# Design review: a minibinder against a Pseudomonadota hydratase

The binder covers a surface built largely from loops on a hydratase from Pseudomonadota. Aliphatic and aromatic side chains lie there among polar groups and exposed backbone.

Target sequence: MGWFQDGHPPAWKLGGSPASGPACAPVPADAIFESPWQLPAGFAVQLGIEAEVAVRLRCDLAPDADMAAVWAAIDCLYPCIELCDIRLDAQQPLPASVQRADQQFNRALILGPALRVLARPDWSALRLAVQDDGHEIFRGEGCHPYGNPLHSLPWLARHAAEHWDGLRAGDLIATGSWSGIHWAQPGARVRVELDEFGSVEMRL

Starting minibinder, 80 residues: GNNMTKEEVLEAVEKALEIVEENAEYGDPEIVYKYVSLINFLAPRLKNATDPETIQTLSDQILLAIKQILGYLQEEKEAQ

The predicted pose of the binder on its target:
């Protein structure tokens, strides 16, 4: 698998919290899908679901970008599902150090429709809900670990400049889970709703 | 496969989660959280399973998850 065809990751996922500090992993193009999406057979062993907001950059972000520069660089927002997988394979058990490097368990990003925003959202008032086969398994308001899902983008801009070729126009960034992880069964229909920003859905 | 009974595997879950709680400070909280949540998702399914193939599959998954998280925490503890 060619993870990055031009040596640049097309997408990133952010993790972490004020307690743990920020973390990230690059995401390859063949792990990015559009809602509604049907999980192919054999794609993942465990089916962890995280509900997020993703953003797309309209321009490069400099490594010294501040929050004003970050906001100016946002092209659009997406409701987003992150599919996480802990690869439990008795034939090939992973050592612990490899688990930390395993893309922070990211297997895929599933994007809802793009929403272009003209003004900064009130992140503290934004509501998010997750349904599994029509049963609400999570509901929250302003519940991103940092409050503002864009909080760690200045850190990511520096990190990407240090370890890659920086954050570039067109990059997609999944900004971290609002919901924590929900483990689903095969065949479930999972739907994430972001108040006025739309929804994203997949079938497992 | 393993030859543990369903009840023995469920007892191993209880003991493993106690060890994880005692050692969680050595690991990345996100890794610990994801493993604990996965084990807590799988264990009730094992408890309620009646099909032998399903019992064996869930038992193997649970025991491997336990092995991975305890091994991870031990490595992190030794690295400090």

All structures here are computed, as is every verdict on whether binding improves, declines or holds; nothing is measured.

At the start, binder helix 2 supplies most of the interface. Its Ser37, Leu38 and Phe41 meet target Trp183, while Ile31, Lys34 and Tyr35 gather around target Phe105. From helix 3, Leu64 and Ala65 rest against target Leu88.

Each round edits the reference, meaning the best design so far. Residues belong to the binder unless marked as the target's.

## Round 1: p.Ile31Thr and p.Phe41Met

For p.Ile31Thr with p.Phe41Met, the predicted call is greatly reduced binding. In the reference, these helix 2 positions cover separate patches: Ile31 lies against target Arg100 and Phe105, and Phe41 against target Trp183. The variant cannot be placed reliably, so its contacts are unknown. Losing hydrophobic surface at one site and a ring at the other may be the cause.

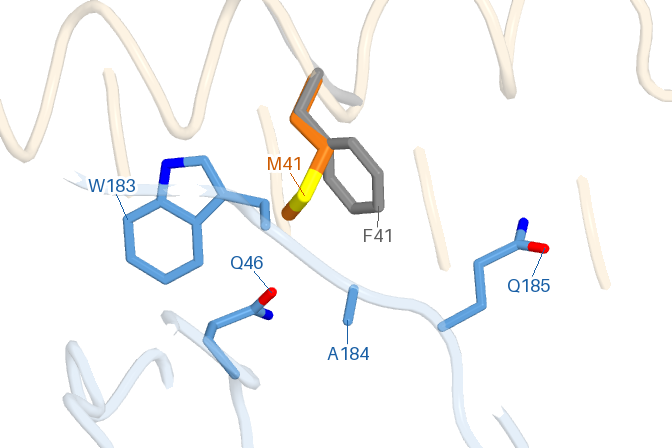
The p.Phe41Met edit is overlaid on the earlier pose, with the old side chain gray, the new one orange, and target Gln46, Trp183, Ala184 and Gln185 blue. Dashes in these pictures mark polar contacts in a single prediction; a bond that most other predictions lack is treated as absent in the text.

## Round 2: p.Phe41His and p.Leu64Ile

The p.Phe41His, p.Leu64Ile variant outperforms the reference in predicted binding, and both edits carry forward. His41 keeps the ring contact with target Trp183 and adds a hydrogen bond to the backbone of target Gln46, which a phenylalanine side chain cannot make. On helix 3, Ile64 stays on target Leu88 and trades target Asp89 for Ala90.

Nearby, Arg45 now bonds to the backbone of target Val45 and leans on target Pro186, while Thr57 reaches target Val45. Tyr33 and Lys34 release target Ile181. Better anchoring to the loop backbone plausibly outweighs that loss, though neither edit can take sole credit.

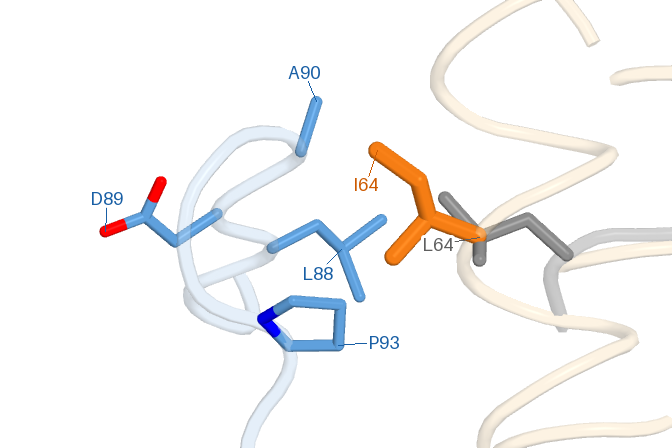
The p.Leu64Ile edit appears with target Leu88, Asp89, Ala90 and Pro93.

## Round 3: p.Gln61Val and p.Gly71Met

Judged against the reference, the modelled hold of the p.Gln61Val, p.Gly71Met variant is far looser. On helix 3, Gln61 fits against target Val45 and Leu88 and hydrogen-bonds to target Gln46, whereas Gly71 has no lasting contact. No dependable complex emerges for the variant. Valine is shorter than glutamine and lacks its amide, which could account for the loss.

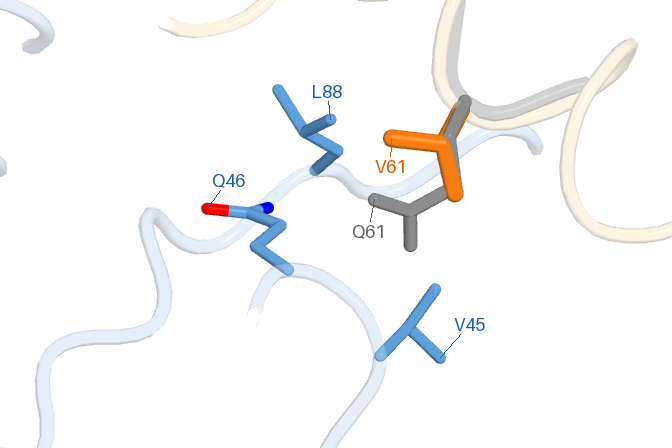
The p.Gln61Val edit is overlaid on the earlier pose beside target Val45, Gln46 and Leu88.

## Round 4: p.Glu30Leu and p.Arg45Lys

The computed effect of p.Glu30Leu with p.Arg45Lys is unfavorable for binding. On helix 2, Glu30 only grazes target Ser17 and Ser20, and Leu30 settles on target Gly16. Lys45 bonds to target Gln185, giving up arginine's contacts with target Val45 and Pro186. Tyr33 regains target Ile181, but His41 loses its backbone bond, and Thr57 and Gln61 leave target Val45. Arginine's broad guanidinium group may help seat this whole region.

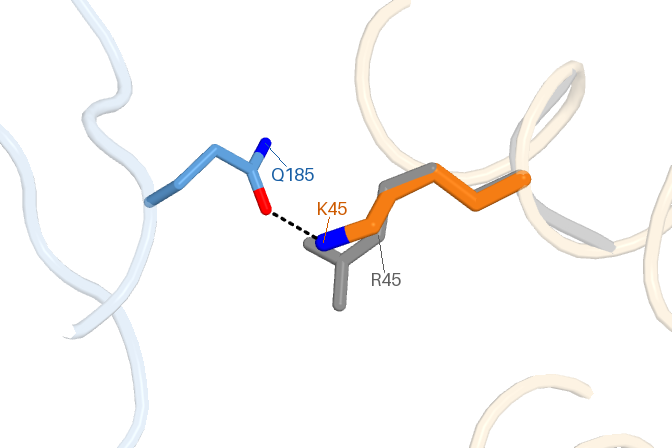
The p.Arg45Lys edit appears with target Gln185, the old binder overlaid on the new pose.

## Round 5: p.Asn40Glu and p.Lys47Glu

For p.Asn40Glu with p.Lys47Glu, the predicted call is enhanced binding, and the variant becomes the reference. Neither helix 2 position keeps contact with the target before or after. The binder becomes more negative, but the contacts do not explain the gain.

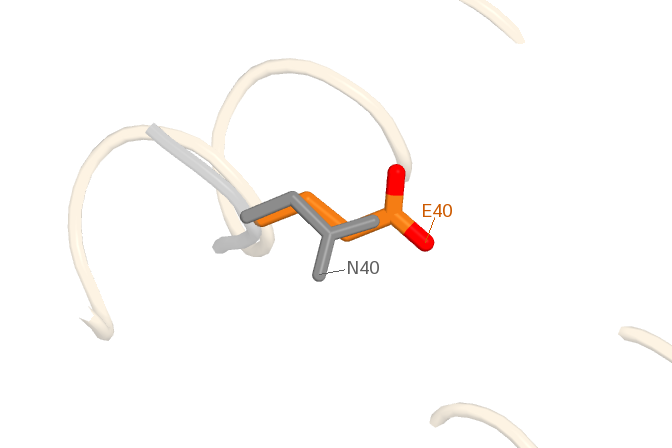
The p.Asn40Glu edit is shown with no target residue near enough to draw.

## Round 6: p.Leu38Met and p.Arg45Tyr

The p.Leu38Met, p.Arg45Tyr variant falls far short of the reference in predicted binding. Leu38, midway along helix 2, nests among target Gln46, Ile86 and Trp183, and Arg45 engages target Val45 and Pro186. The variant's placement is uncertain. Flexible methionine may fit less snugly than leucine, and tyrosine is unlikely to reproduce arginine's backbone bond.

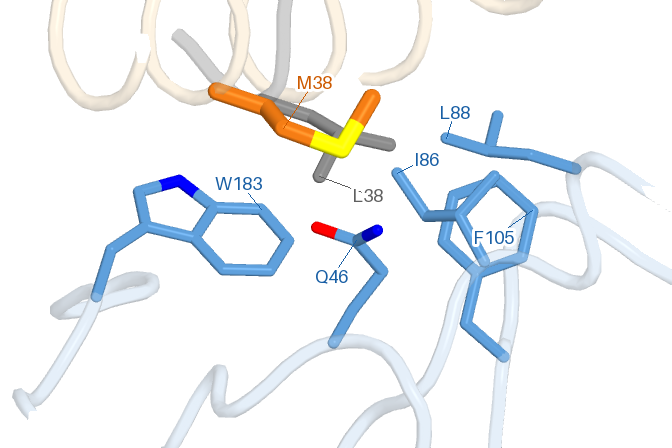
The p.Leu38Met edit appears with target Gln46, Ile86, Leu88, Phe105 and Trp183.

## Round 7: p.Leu42Val and p.Glu75His

Against the reference, the p.Leu42Val, p.Glu75His variant is expected to hold more loosely. On helix 2, Val42 presses on target Gln46, which leucine only brushes. On helix 3, His75 skims target Ala96, where glutamate has no stable partner. His41 and Arg45 both exchange their backbone bonds for bonds to the side chain of target Gln46, and Arg45 leaves target Pro186. A mobile side chain may be a poorer anchor than backbone.

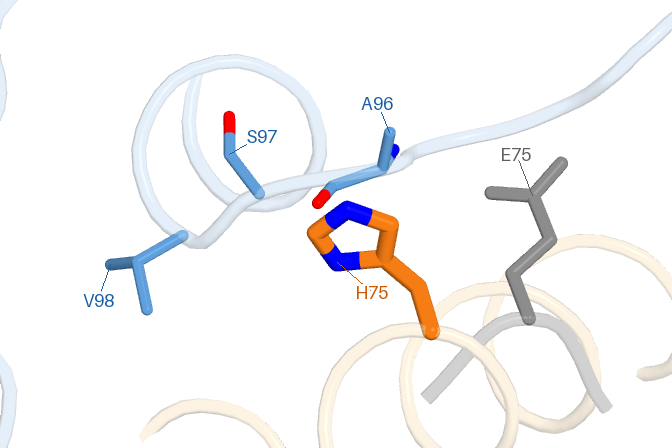
The p.Glu75His edit is shown beside target Ala96, Ser97 and Val98.

## Round 8: p.Lys34Arg and p.Leu42Arg

The computed effect of p.Lys34Arg with p.Leu42Arg is strongly unfavorable for binding. Lys34, on helix 2, only grazes target Glu50, Asp102 and Trp183. Arg34 forms salt bridges with target Glu50 and Glu82, lies against target Cys84 and Phe105, and bonds to the backbone of target Gln104, but also nears the like charge of target Lys13. Arg42 turns a faint contact with target Gln46 into a hydrogen bond.

The binder shifts, and His41 and Arg45 lose their backbone bonds. The new polar contacts apparently fail to compensate.

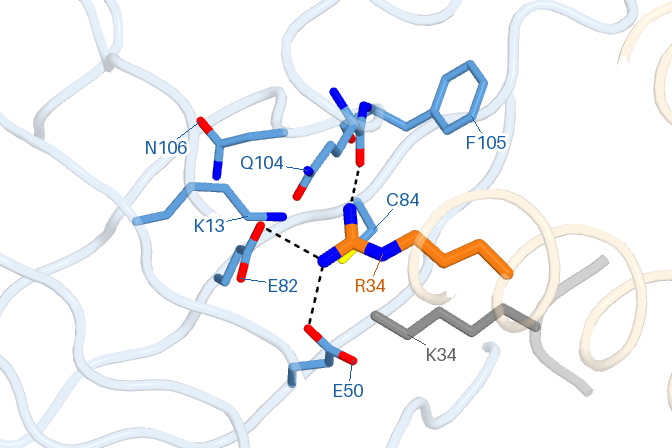
The p.Lys34Arg edit appears with target Lys13, Glu50, Glu82, Cys84, Gln104, Phe105 and Asn106.

## Round 9: p.Lys34Arg and p.Thr57Tyr

For p.Lys34Arg with p.Thr57Tyr, the predicted call is sharply reduced binding. Arg34 replaces lysine's faint contacts with a salt bridge to target Glu50 and packing against target Phe105 and Ile181. On helix 3, Tyr57 meets target Val45 as threonine does, but Gln61 loses that contact, perhaps crowded by the ring. Arg34 is suspect after both rounds, although it is never tested alone.

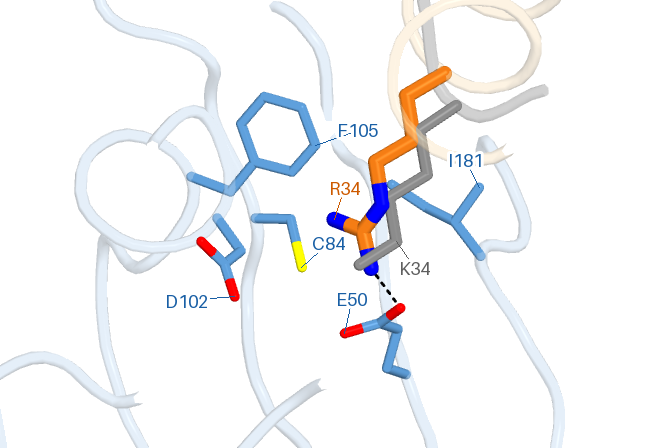
The p.Lys34Arg edit is shown beside target Glu50, Cys84, Asp102, Phe105 and Ile181.

## Round 10: p.Lys34Glu and p.Glu75His

The p.Lys34Glu, p.Glu75His variant parallels the reference in predicted binding and is not adopted. Like lysine, Glu34 makes only glancing contacts, here with target Ile86, Phe105 and Trp183. Position 75 stays free, and Tyr35 picks up target Ile86. Positive charge at position 34 thus seems dispensable. The tolerance of His75 also points tentatively to Val42 as the liability in round 7.

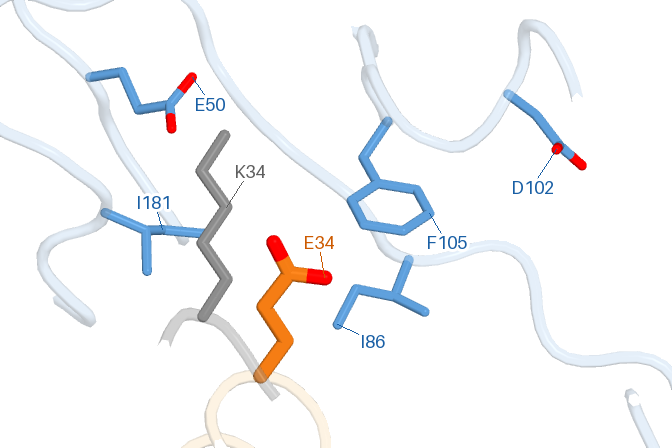
The p.Lys34Glu edit appears with target Glu50, Ile86, Asp102, Phe105 and Ile181.

## Round 11: p.Leu38Tyr and p.Gln61Glu

Judged against the reference, the modelled hold of the p.Leu38Tyr, p.Gln61Glu variant is much looser. Leu38 and Gln61 both engage target Gln46, by packing and hydrogen bonding respectively, and the variant finds no trustworthy position. Tyrosine may be too bulky for leucine's niche, while glutamate removes a hydrogen-bond donor and would put a charge beside target Val45.

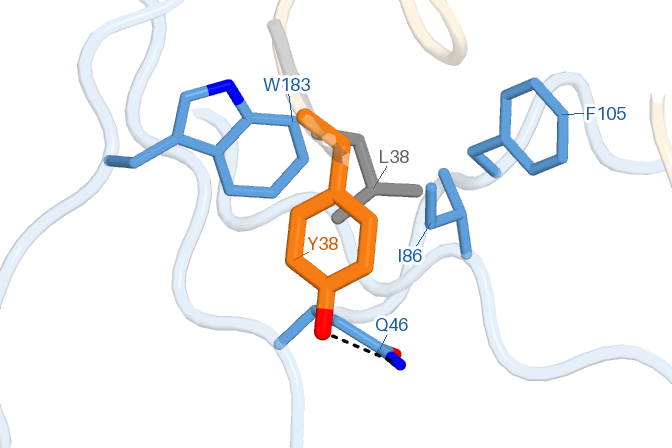
The p.Leu38Tyr edit is shown beside target Gln46, Ile86, Phe105 and Trp183.

## Round 12: p.Glu21Asp and p.Lys34Ile

The computed effect of p.Glu21Asp with p.Lys34Ile is favorable for binding, and both edits join the reference. Position 21, on helix 1, has no persistent target contact in either form. Ile34 replaces lysine's marginal contacts with packing against target Phe105. A compact hydrophobic group on that ring is the likelier source of the gain, though the edits are not separated.

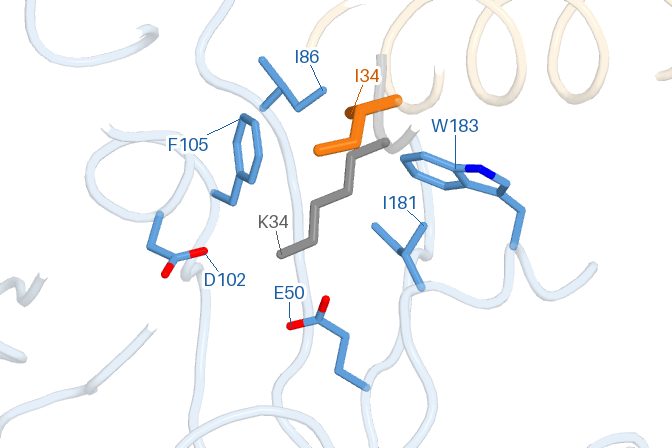
The p.Lys34Ile edit appears with target Glu50, Ile86, Asp102, Phe105, Ile181 and Trp183.

## Round 13: p.Ile31Trp and p.Tyr35Ile

For p.Ile31Trp with p.Tyr35Ile, the predicted call is essentially unchanged binding, so the reference stands. On helix 2, Ile31 covers target Val98 and Gln99, whereas Trp31 covers target Leu94 and Val98. Position 35 moves from target Leu94 to target Ile86. One side chain grows as its neighbor shrinks, which may simply redistribute the hydrophobic coverage.

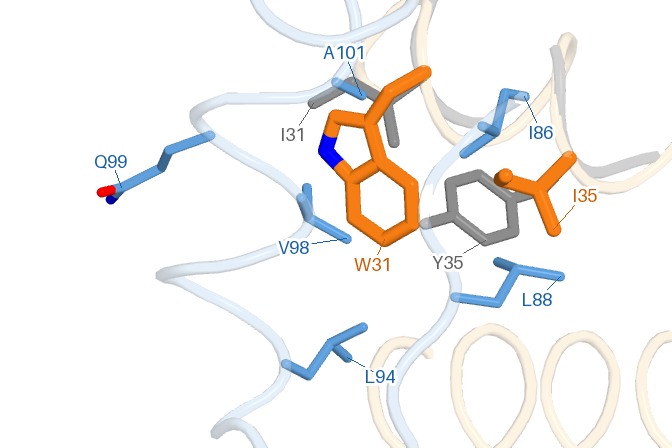
The p.Ile31Trp and p.Tyr35Ile edits appear with target Ile86, Leu88, Leu94, Val98, Gln99 and Ala101.

## Round 14: p.Leu38Phe and p.Ala65Leu

The p.Leu38Phe, p.Ala65Leu variant greatly underperforms the reference in predicted binding. Leu38 now sits against target Gln46 and Trp183, and Ala65 on helix 3 just reaches target Leu88. The variant yields no reliable arrangement. Both edits add bulk near the middle of the interface and could prop the surfaces apart.

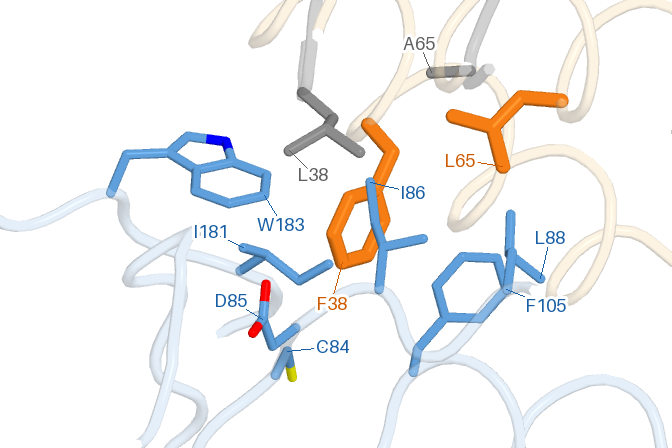
The p.Leu38Phe and p.Ala65Leu edits appear with target Cys84, Asp85, Ile86, Leu88, Phe105, Ile181 and Trp183.

## Round 15: p.Leu38Ile and p.Glu75Ser

Against the reference, the expected hold of the p.Leu38Ile, p.Glu75Ser variant is far looser. Ile38 retains target Gln46 and Trp183 and adds target Ile86, while Ser75 drops a slight contact with target Pro93. Ser37 still touches target Trp183 but loses its hydrogen bond, and Gln61 leaves target Val45 while bonding to the backbone of target Leu88. Isoleucine's branching close to the helix may disturb the fit, but these contacts hardly explain so large a drop.

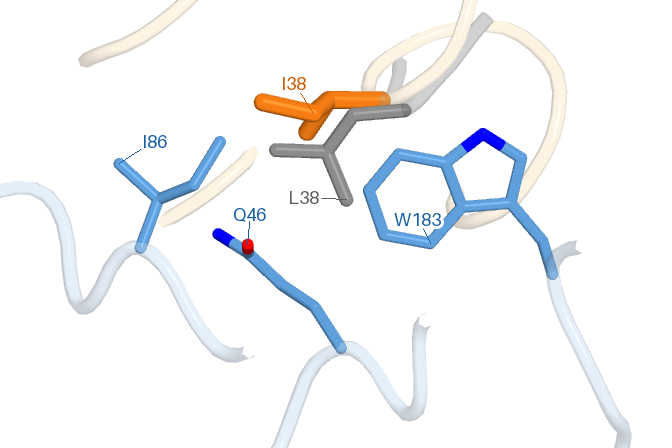
The p.Leu38Ile edit is shown beside target Gln46, Ile86 and Trp183.

## Round 16: p.His41Phe and p.Gln68Asn

The computed effect of p.His41Phe with p.Gln68Asn is strongly unfavorable for binding. Phe41 keeps target Trp183 but forfeits histidine's bonds to the backbone of target Gln46 and Ala184. On helix 3, Gln68 bonds to the backbone of target Asp89 and rests on target Leu94. The shorter Asn68 instead touches target Pro93, bonds to the backbone of target Leu94, and uses its own backbone to bond to target Gln99.

The binder shifts, and Arg45 and Thr57 leave target Val45. Together with round 2, this suggests that His41 helps set the binder's position.

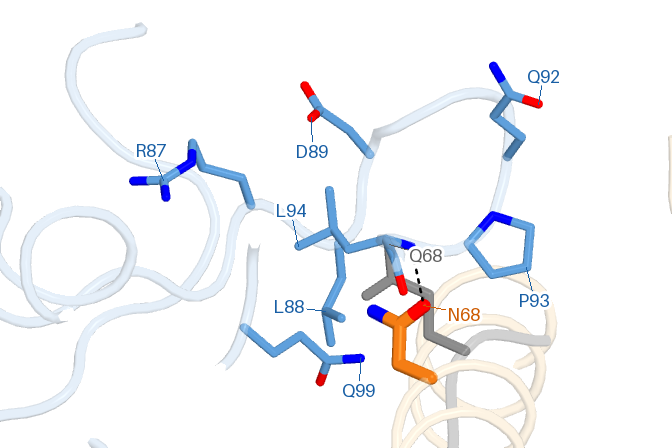
The p.Gln68Asn edit appears with target Arg87, Leu88, Asp89, Gln92, Pro93, Leu94 and Gln99.

## Round 17: p.Leu38Phe and p.Lys67Arg

For p.Leu38Phe with p.Lys67Arg, the predicted call is greatly reduced binding. Leu38 fits against target Gln46 and Trp183, while Lys67 on helix 3 only brushes target Ala90. The variant cannot be positioned with confidence. Since the edit at 67 is peripheral and keeps its charge, an oversized ring at 38 is the more plausible cause.

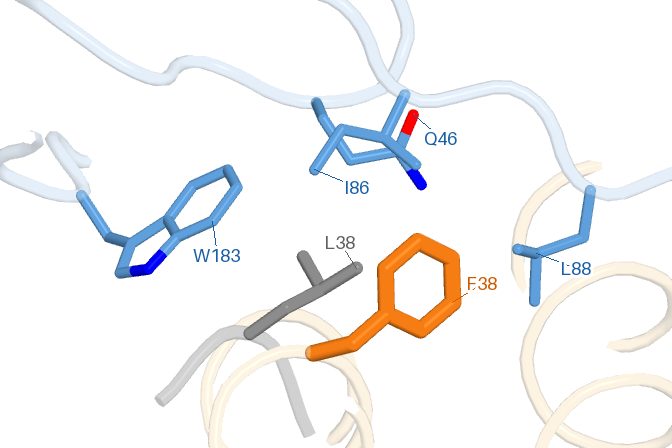
The p.Leu38Phe edit is shown beside target Gln46, Ile86, Leu88 and Trp183.

## What the target wants from a binder

The best design comes from round 12, with predicted binding far better than the start and a confidently modelled interface. It carries p.Glu21Asp, p.Lys34Ile, p.Asn40Glu, p.Phe41His, p.Lys47Glu and p.Leu64Ile.

Final sequence: GNNMTKEEVLEAVEKALEIVDENAEYGDPEIVYIYVSLIEHLAPRLENATDPETIQTLSDQILIAIKQILGYLQEEKEAQ

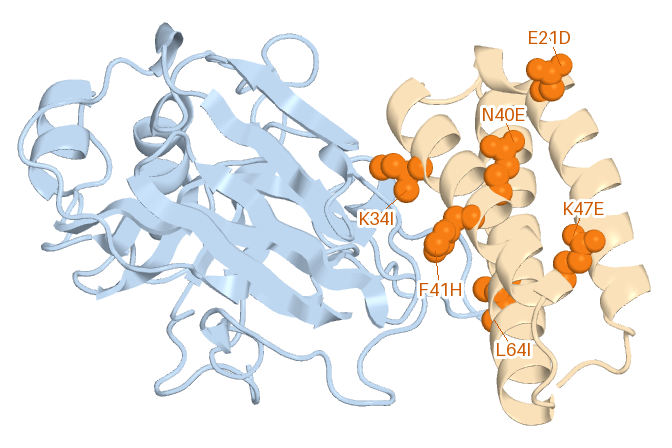
The whole final complex shows the target in pale blue and the binder in pale orange, with side chains that differ from the start as orange spheres.

The predictions favor close packing bordered by hydrogen bonds to the target's loop backbone. Because edits come in pairs, each positional preference is an inference.

On helix 2, they favor leucine at 38 against target Gln46 and Trp183, with Ser37 bonding to that tryptophan. Histidine at 41 offers both ring packing and bonds to the backbone of target Gln46 and Ala184, and arginine at 45 reaches the backbone of target Val45. A compact hydrophobic residue suits position 34, beside target Phe105. Positions 31 and 35 tolerate a joint reshuffling of hydrophobic bulk. Glutamates at 40 and 47 are favored as a pair, for reasons the contacts do not reveal.

On helix 3, the favored set is a small Thr57 on target Val45, a neutral Gln61 bonding to target Gln46, an aliphatic Ile64 on target Leu88 and Ala90, and Gln68 reaching the backbone of target Asp89. Tyr72 covers target Leu94 but, like Ser37, is never varied.

The predictions argue against replacing Leu38, even with its isomer, and against arginine at 34, valine at 42, valine or glutamate at 61, and extra bulk at 57 or 65. They also consistently disfavor new contacts gained at the cost of the bonds that His41 and Arg45 make to the target's backbone.